Engineer: The target is the flagellar protein FliS: MSFAHNQAMSAYRTAAAQVPPNVAVVKLYDLAIRSIRLAIVSLGEGKVEDTYIAVNKACQVLRGLTSNLRFSPDNDMADTLKSTYVANMIALHTAFGKPDAARRYAQIAEGLLELRNAWADIAGMPRAKSLLQRSTSNAVRTPL

The starting nanobody is: EVQLVESGGGLVQAGGSLRLSCVASGIGYNFDYAAWYRQPPGNERDWVATIVLDEIRYADSVKGRFTVSRDNAKNTLYLQMNSLEPEDTATYYCWDILKDIWGQGTLVTVSS

A model of the two together, with the target as the first chain:
């Protein structure tokens, strides 16, 4: 039993218990995307172990999303989402250690962001901006 | 092909300041996934700072003294270096993390 797996599952349960289900899904997508971004940050710092930890956290969140799908004979959406989550988990692991890993991580995160925004529309939440097409402000951004 | 060119290095007294620039050739370039590294004379290349979208991180040795910024309208990444110490003497490089492209470097020498 990995420490990172337990922490990801704990975060999922907390989010699911405190908010409507569609909002909880959006928050879990955001957690997965943040974990992939941390992998890119860690890679930029030359920290191979931290990169691996962040990739595994992202995969654990996707596994949590997969585990909560409801399947029915009349509902192909769950099967499509499962295939998508499994493909993204495979793509994350396959990219690790490759020369183009950072580009692959950014592309995977962008794909998840598109899905996140579809869920956000359903949940009445704001859409998040593209991770690959940020452009217009010249100001230095400082978090408050 | 995109090229990165650092500038702004030079000789400065301890306690002084310098601002480094990294300018990218090419239209529509951005520094949303970039890093600064440095190579002290006779040593290996060390991480200085990383900018990933809206997240900026610094090596402990430069926290509070160095600031990364970018101006994507000018295709430029900046490193503001304040309170310079002789241990900051190095060739400074910018790195596009996604494209895996490095600049040629700019030498910073900090004298006692």
């Amino acid at each position: 039993m990995s420490f990172a797996h337990n922490q990801a599952m704990s975060a999922y349960r907390t989010a699911a218990a405190q908010v409507p289900p569609n909002v909880a899904v959006v928050k879990l997508y955001d957690l997965a995307i943040r974990s992939i971004r941390l992998a890119i940050v860690s890679l930029g710092e030359g920290k191979v172990e931290d990169t691996y930890i962040a990739v595994n956290k992202a995969c654990q969140v996707l596994r949590g999303l997969t585990s909560n799908l409801r399947f029915s004979p009349d509902n192909d959406m769950a099967d499509t989402l499962k295939s998508t989550y499994v493909a993204n988990m495979i793509a994350l692991h396959t990219a690790f250690g490759k020369p183009d890993a950072a580009r692959r991580y950014a592309q995977i995160a962008e794909g998840l962001l598109e899905l996140r925004n579809a869920w956000a529309d359903i949940a009445g939440m704001p859409r998040a901006k593209s991770l690959l097409q940020r452009s217009t402000s010249n100001a230095v951004r400082t978090p408050l | 092909e995109v090229q990165l060119v650092e500038s702004g290095g030079g000789l400065v007294q301890a306690g002084g300041s310098l601002r480094l620039s990294c300018v990218a050739s090419g239209i529509g370039y951005n520094f949303d996934y970039a890093a600064w590294y440095r190579q002290p004379p006779g040593n290996e290349r060390d991480w200085v700072a990383t900018i990933v979208l809206d997240e900026i991180r610094y090596a402990d040795s430069v926290k509070g003294r160095f600031t990364v910024s970018r101006d994507n309208a000018k295709n430029t990444l900046y490193l503001q270096m304040n309170s310079l110490e002789p241990e900051d003497t190095a060739t400074y490089y910018c790195w596009d993390i996604l494209k895996d492209i490095w600049g040629q470097g700019t030498l910073v020498t900090v004298s006692s």

How does it sit?

Analyst: Mainly against the target's helical stretch from Arg37 to Glu45, numbering each chain sequentially rather than by an antibody scheme. The binder's Tyr33 and Val52 cover Ile40, its Trp95 and Ile97 lie against Gly44, and its Asp54 and Arg57 form salt bridges with Arg37 and Glu45. The binder's Leu98 reaches another helix at Ala102 and Ala106, while its Leu53 meets a loop at Leu131. All structures and binding effects here are computed, not measured.

Engineer: Give a verdict on the first step, Y33F/D100N: is predicted binding tighter, looser or the same?

Analyst: Much tighter, making this the running best. The pose shifts. In CDR1, Phe33 gives up tyrosine's hydrogen bond to the target's Leu131 backbone but keeps Ile40 and adds Leu132, both suited to a nonpolar ring. In CDR3, Asp100 had no stable contact, whereas Asn100 hydrogen-bonds to the target's Pro99 backbone. With both swaps made together, this step can't apportion the credit.

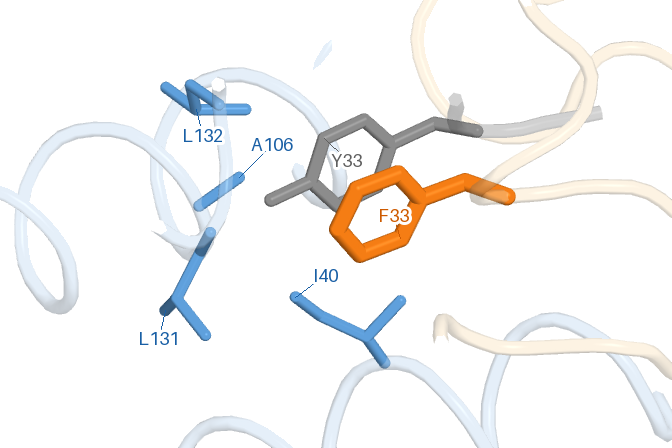
Y33F near the target's Ile40, Leu131 and Leu132, with the old side chain gray, the new one orange and target residues blue. Throughout, dashed lines are the polar contacts of just the one model drawn; the text goes by what most predictions agree on, which may be fewer bonds.

Engineer: Would the D32V variant be expected to bind less well than the running best?

Analyst: Yes, far less well, with no reliable pose. Asp32 in CDR1 has no lasting target contact, so the contacts don't explain the loss.

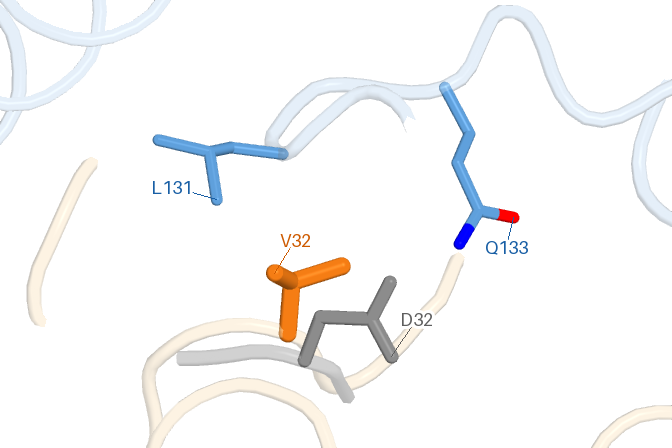
D32V laid onto the earlier pose, near the target's Leu131 and Gln133.

Engineer: Is predicted binding better after R57K, or not?

Analyst: It's far worse, and the model can't place the binder with confidence. Arg57 in CDR2 rests against the target's Val41 and pairs with Glu45. Lysine keeps the charge, so arginine's reach and broad, hydrogen-bonding tip probably matter too.

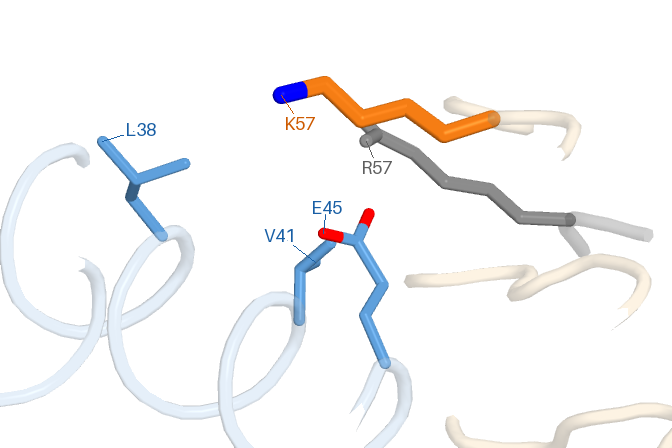
R57K near the target's Val41 and Glu45.

Engineer: Tell me whether the F33L variant gains or loses predicted affinity.

Analyst: It loses a great deal, and no convincing pose emerges. Leucine is nonpolar too, but may be too small to replace the flat ring spanning the target's Ile40 and Leu132.

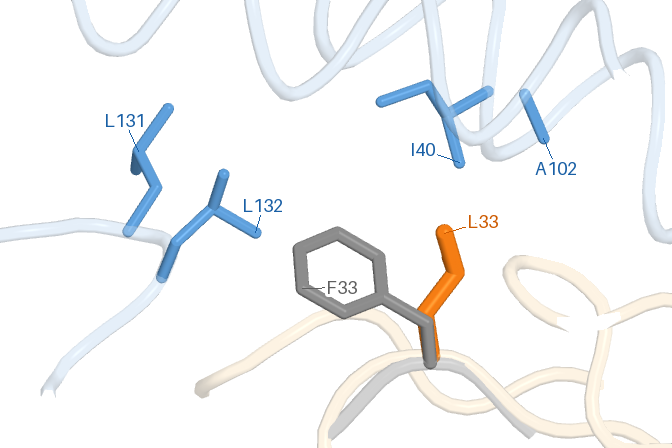
F33L laid onto the earlier pose, near the target's Ile40 and Leu132.

Engineer: What's the verdict on K99D: tighter, looser or the same?

Analyst: Tighter in the prediction, so it joins the running best. Lys99 in CDR3 had no regular partner, while Asp99 forms a salt bridge with the target's Arg103. That charge match seems to outweigh the binder's Leu98 losing touch with Ala106.

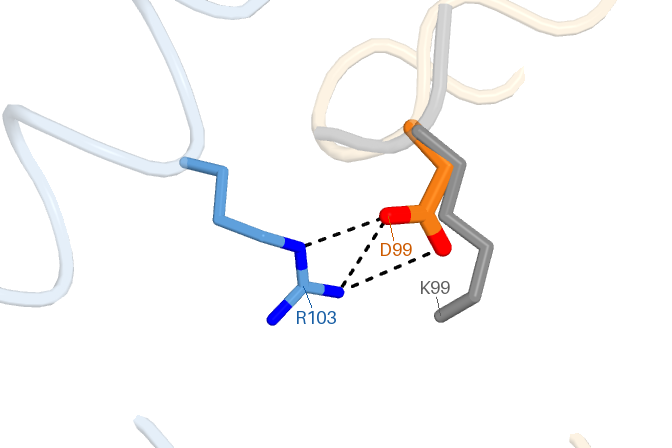
K99D beside the target's Arg103.

Engineer: Would R57L/L98Y bind less well than the running best?

Analyst: Yes, it's predicted to bind far less well. Leu57 still touches the target's Val41 but cannot pair with Glu45. In CDR3, Tyr98 keeps the target's Arg103 and trades Ala102 for Ala106 and Arg134. The binder's Thr50 gains contacts with Gly44, and its Asn100 with Pro99, to no avail. The lost salt bridge is a plausible cause, though neither swap is isolated.

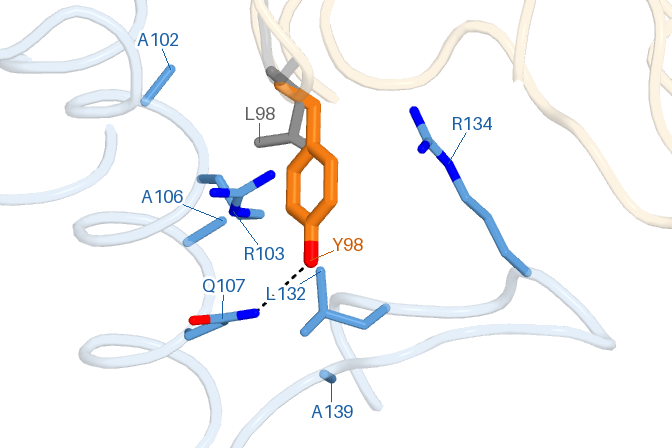
L98Y near the target's Ala102, Arg103, Ala106 and Arg134.

Engineer: Is binding better after F31L?

Analyst: Not better; it's predicted to be about unchanged, so the swap isn't kept. Neither side chain at this CDR1 position engages the target consistently. The binder's Leu98 loses contact with Ala102 at no evident cost.

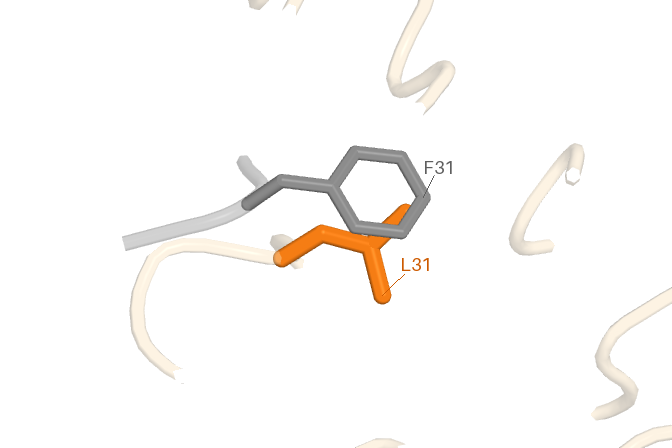
F31L, with no target residue close enough to be drawn.

Engineer: Does the V52R variant gain or lose affinity?

Analyst: It loses heavily in the prediction and has no dependable pose. Val52 in CDR2 nestles against the target's Ile40 and Val41. A long, charged side chain probably fits poorly on that nonpolar patch, especially with the target's Arg37 nearby.

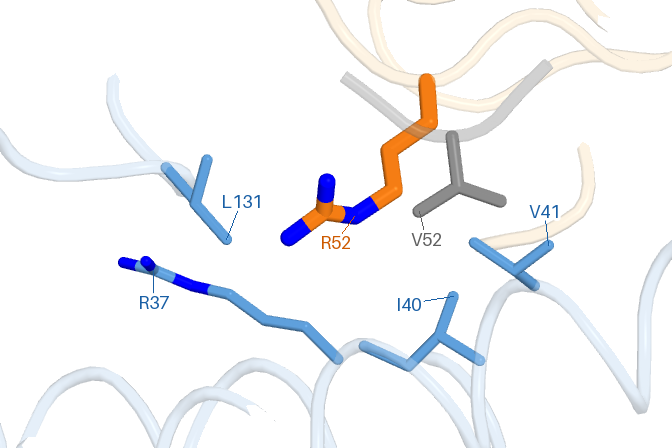
V52R near the target's Arg37, Ile40 and Val41.

Engineer: Give a verdict on L53D: tighter, looser or the same?

Analyst: About the same, as modelled, so Leu53 stays. This CDR2 swap exchanges contact with the target's Leu131 for a salt bridge to Arg37, and the pose moves. The binder's Glu55 and Val52 backbone also engage Arg37, and its Asn30 meets Arg134. But its Asp54 loses Arg37 and its Val52 leaves Ile40, so gains and losses appear to cancel.

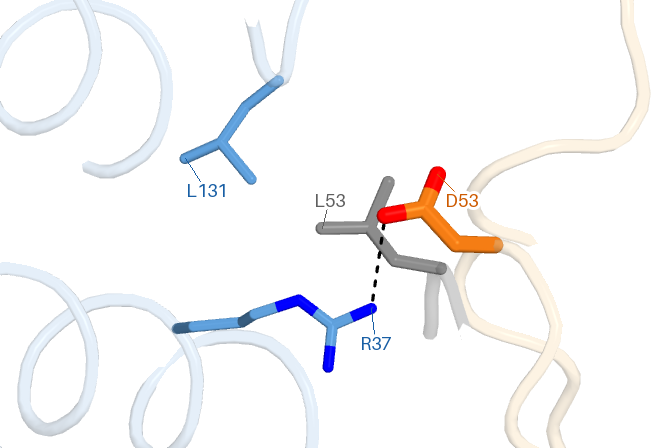
L53D near the target's Arg37 and Leu131.

Engineer: Would the R57V variant bind less well than the running best?

Analyst: Yes, far less well by prediction. Valine only grazes the target's Val41 and Glu45, and the salt bridge is gone. The binder's Thr50 gains a hydrogen bond to Gly44 and its Leu98 trades Ala102 for Leu132, while its Asn100 loses the bond to Pro99. Together with lysine and leucine, this suggests position 57 needs both arginine's shape and its charge.

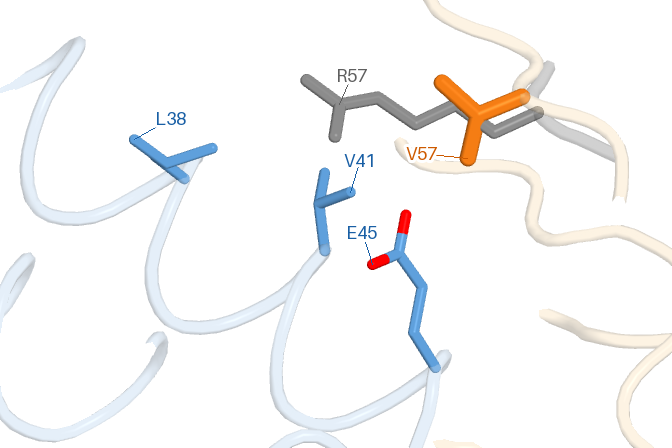
R57V near the target's Val41 and Glu45.

Engineer: Is predicted binding better after D32F, or not?

Analyst: Not better; it's about level, and the swap is dropped. Asp32 brushes the target's Gln133, and Phe32 merely brushes Ser135. The pose shifts, and the binder's Asp54 loses its bridge to Arg37. Since phenylalanine is tolerated, valine's result can't simply reflect lost charge. Its branching near the backbone might disturb the loop, but that is a guess.

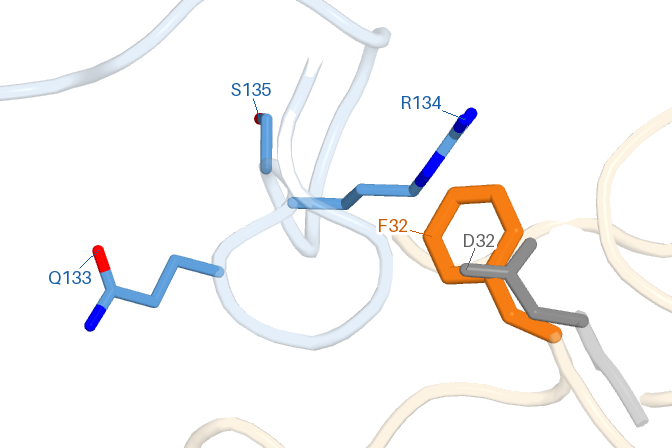
D32F near the target's Gln133, Arg134 and Ser135.

Engineer: Tell me whether T50F gains or loses affinity.

Analyst: It loses much of its predicted affinity, leaving no trustworthy pose. Thr50 in CDR2 lightly touches the target's Val41, Gly44 and Glu45. Light contact needn't mean spare room, and a bulky ring may push the helix away.

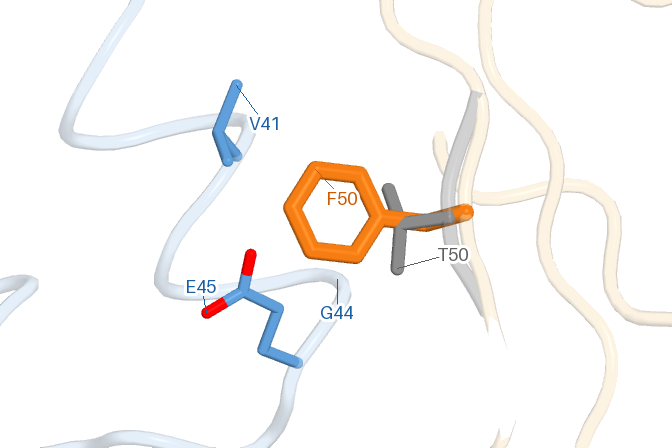
T50F laid onto the earlier pose, near the target's Val41, Gly44 and Glu45.

Engineer: And the verdict on I97A?

Analyst: Predicted binding is much looser, with the pose left uncertain. Ile97 in CDR3 lies against the target's Gly44. Glycine has no side chain, so the binder must supply the bulk there, and alanine likely leaves a gap.

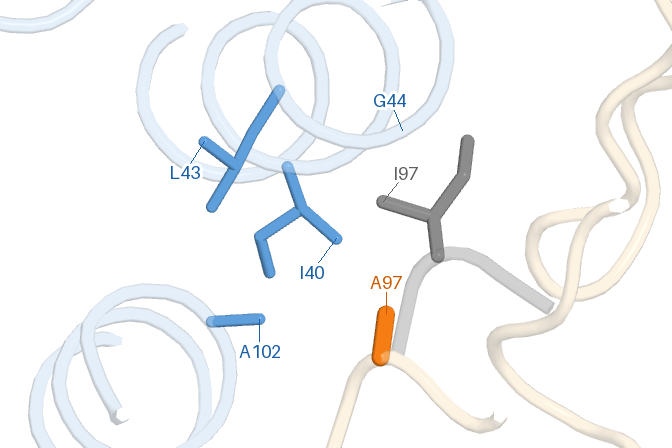
I97A near the target's Ile40, Leu43, Gly44 and Ala102.

Engineer: Would the N100D variant bind less well than the running best?

Analyst: Yes, less well in the model. Restoring the original aspartate removes the hydrogen bond to the target's Pro99 backbone, and the pose shifts. Asparagine's amide can donate to a backbone carbonyl, which a carboxylate cannot. This suggests D100N contributed to the first step's gain.

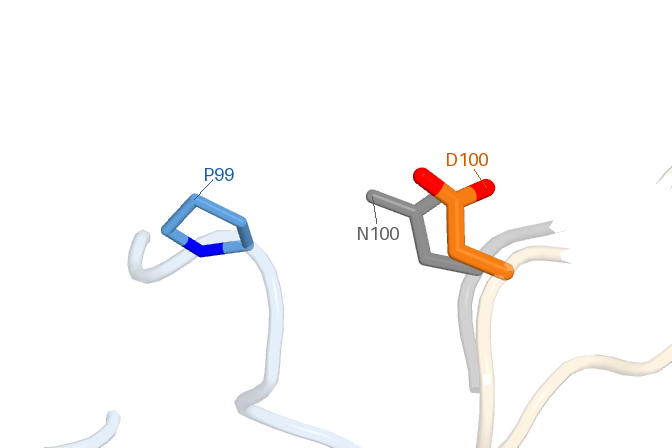
N100D beside the target's Pro99.

Engineer: Is binding better after N100W, or not?

Analyst: It's predicted to be far worse. Trp100 lies against the target's Pro99 but doesn't make the backbone hydrogen bond. The site seems to favor a small, well-placed donor over extra surface.

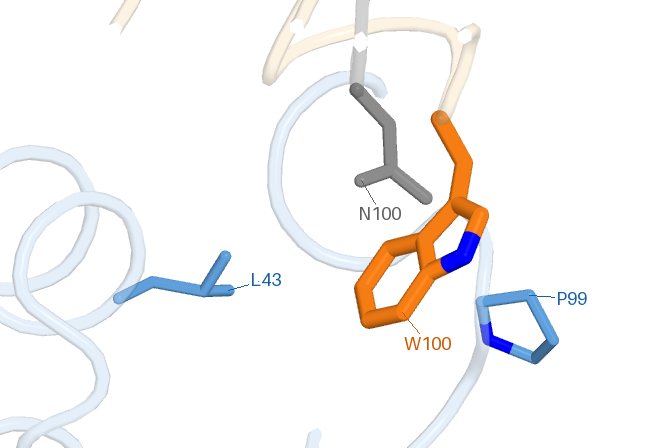
N100W near the target's Leu43 and Pro99.

Engineer: Does V52L gain or lose predicted affinity?

Analyst: It loses affinity. Leucine still contacts the target's Ile40 and Val41, but the pose moves. The binder's Asp54 loses its bridge to Arg37, and its Arg57 gains contact with Glu45 while nearing the target's like-charged Lys47. As with arginine at 52, the trouble may be a side chain longer than the site allows.

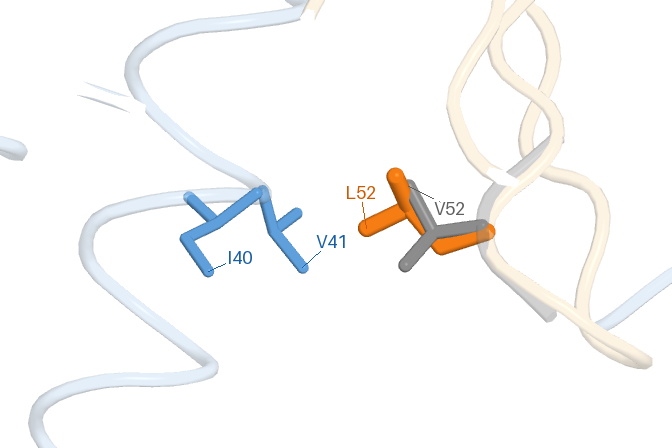
V52L near the target's Ile40 and Val41, with the old binder laid onto the new pose.

Engineer: Give a verdict on Y29E: tighter, looser or the same?

Analyst: Tighter, as computed, and it becomes the running best. Tyr29 in CDR1 had no persistent contact. Glu29 forms a salt bridge with the target's Arg103 and rests against Leu132. The pose shifts, with the binder's Leu98 trading Ala102 for Leu132. As with K99D, the likely benefit is an acid placed within reach of Arg103.

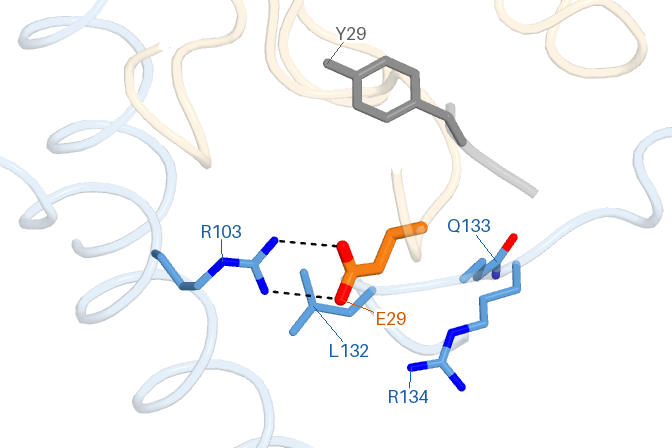
Y29E near the target's Arg103 and Leu132, with the old binder laid onto the new pose.

Engineer: Which design comes out best overall?

Analyst: The one carrying Y29E/Y33F/K99D/D100N, which has a confidently modelled interface and is predicted to bind far better than the start: EVQLVESGGGLVQAGGSLRLSCVASGIGENFDFAAWYRQPPGNERDWVATIVLDEIRYADSVKGRFTVSRDNAKNTLYLQMNSLEPEDTATYYCWDILDNIWGQGTLVTVSS

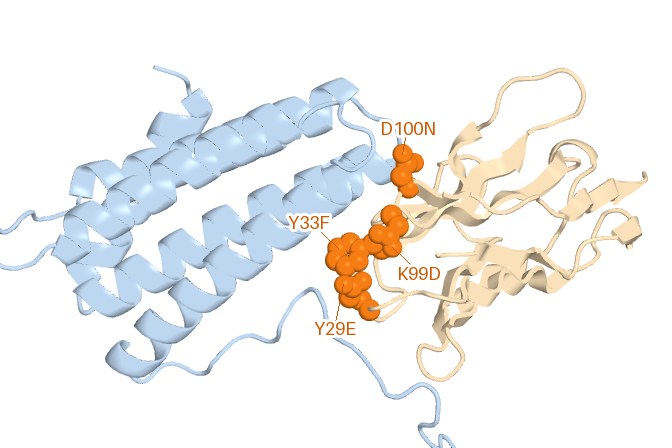
The whole final complex, with the target pale blue, the binder pale orange and side chains that differ from the start as orange spheres.

Engineer: So what does this target want from a binder?

Analyst: The predictions favor a closely fitted nonpolar core: an aromatic ring at binder position 33 against the target's Ile40 and Leu132, compact Val52 on Ile40 and Val41, and bulky Ile97 over Gly44. The binder's Tyr37, Trp47 and Trp95 also contact this region, though no swap tests them.

Around that core, they favor specific polar partners: arginine at 57 for the target's Glu45, acids at 29 and 99 for Arg103, and asparagine at 100 for the Pro99 backbone. Extra acid at 53 near the target's Arg37 brings no net gain, and positions 31 and 53 tolerate the swaps tried.

They argue against shrinking 33 or 97, enlarging 50 or 52, replacing Arg57 or Asn100, and putting valine at 32. Both single swaps that improve predicted binding give a previously idle position a charged partner while leaving the core's side chains alone.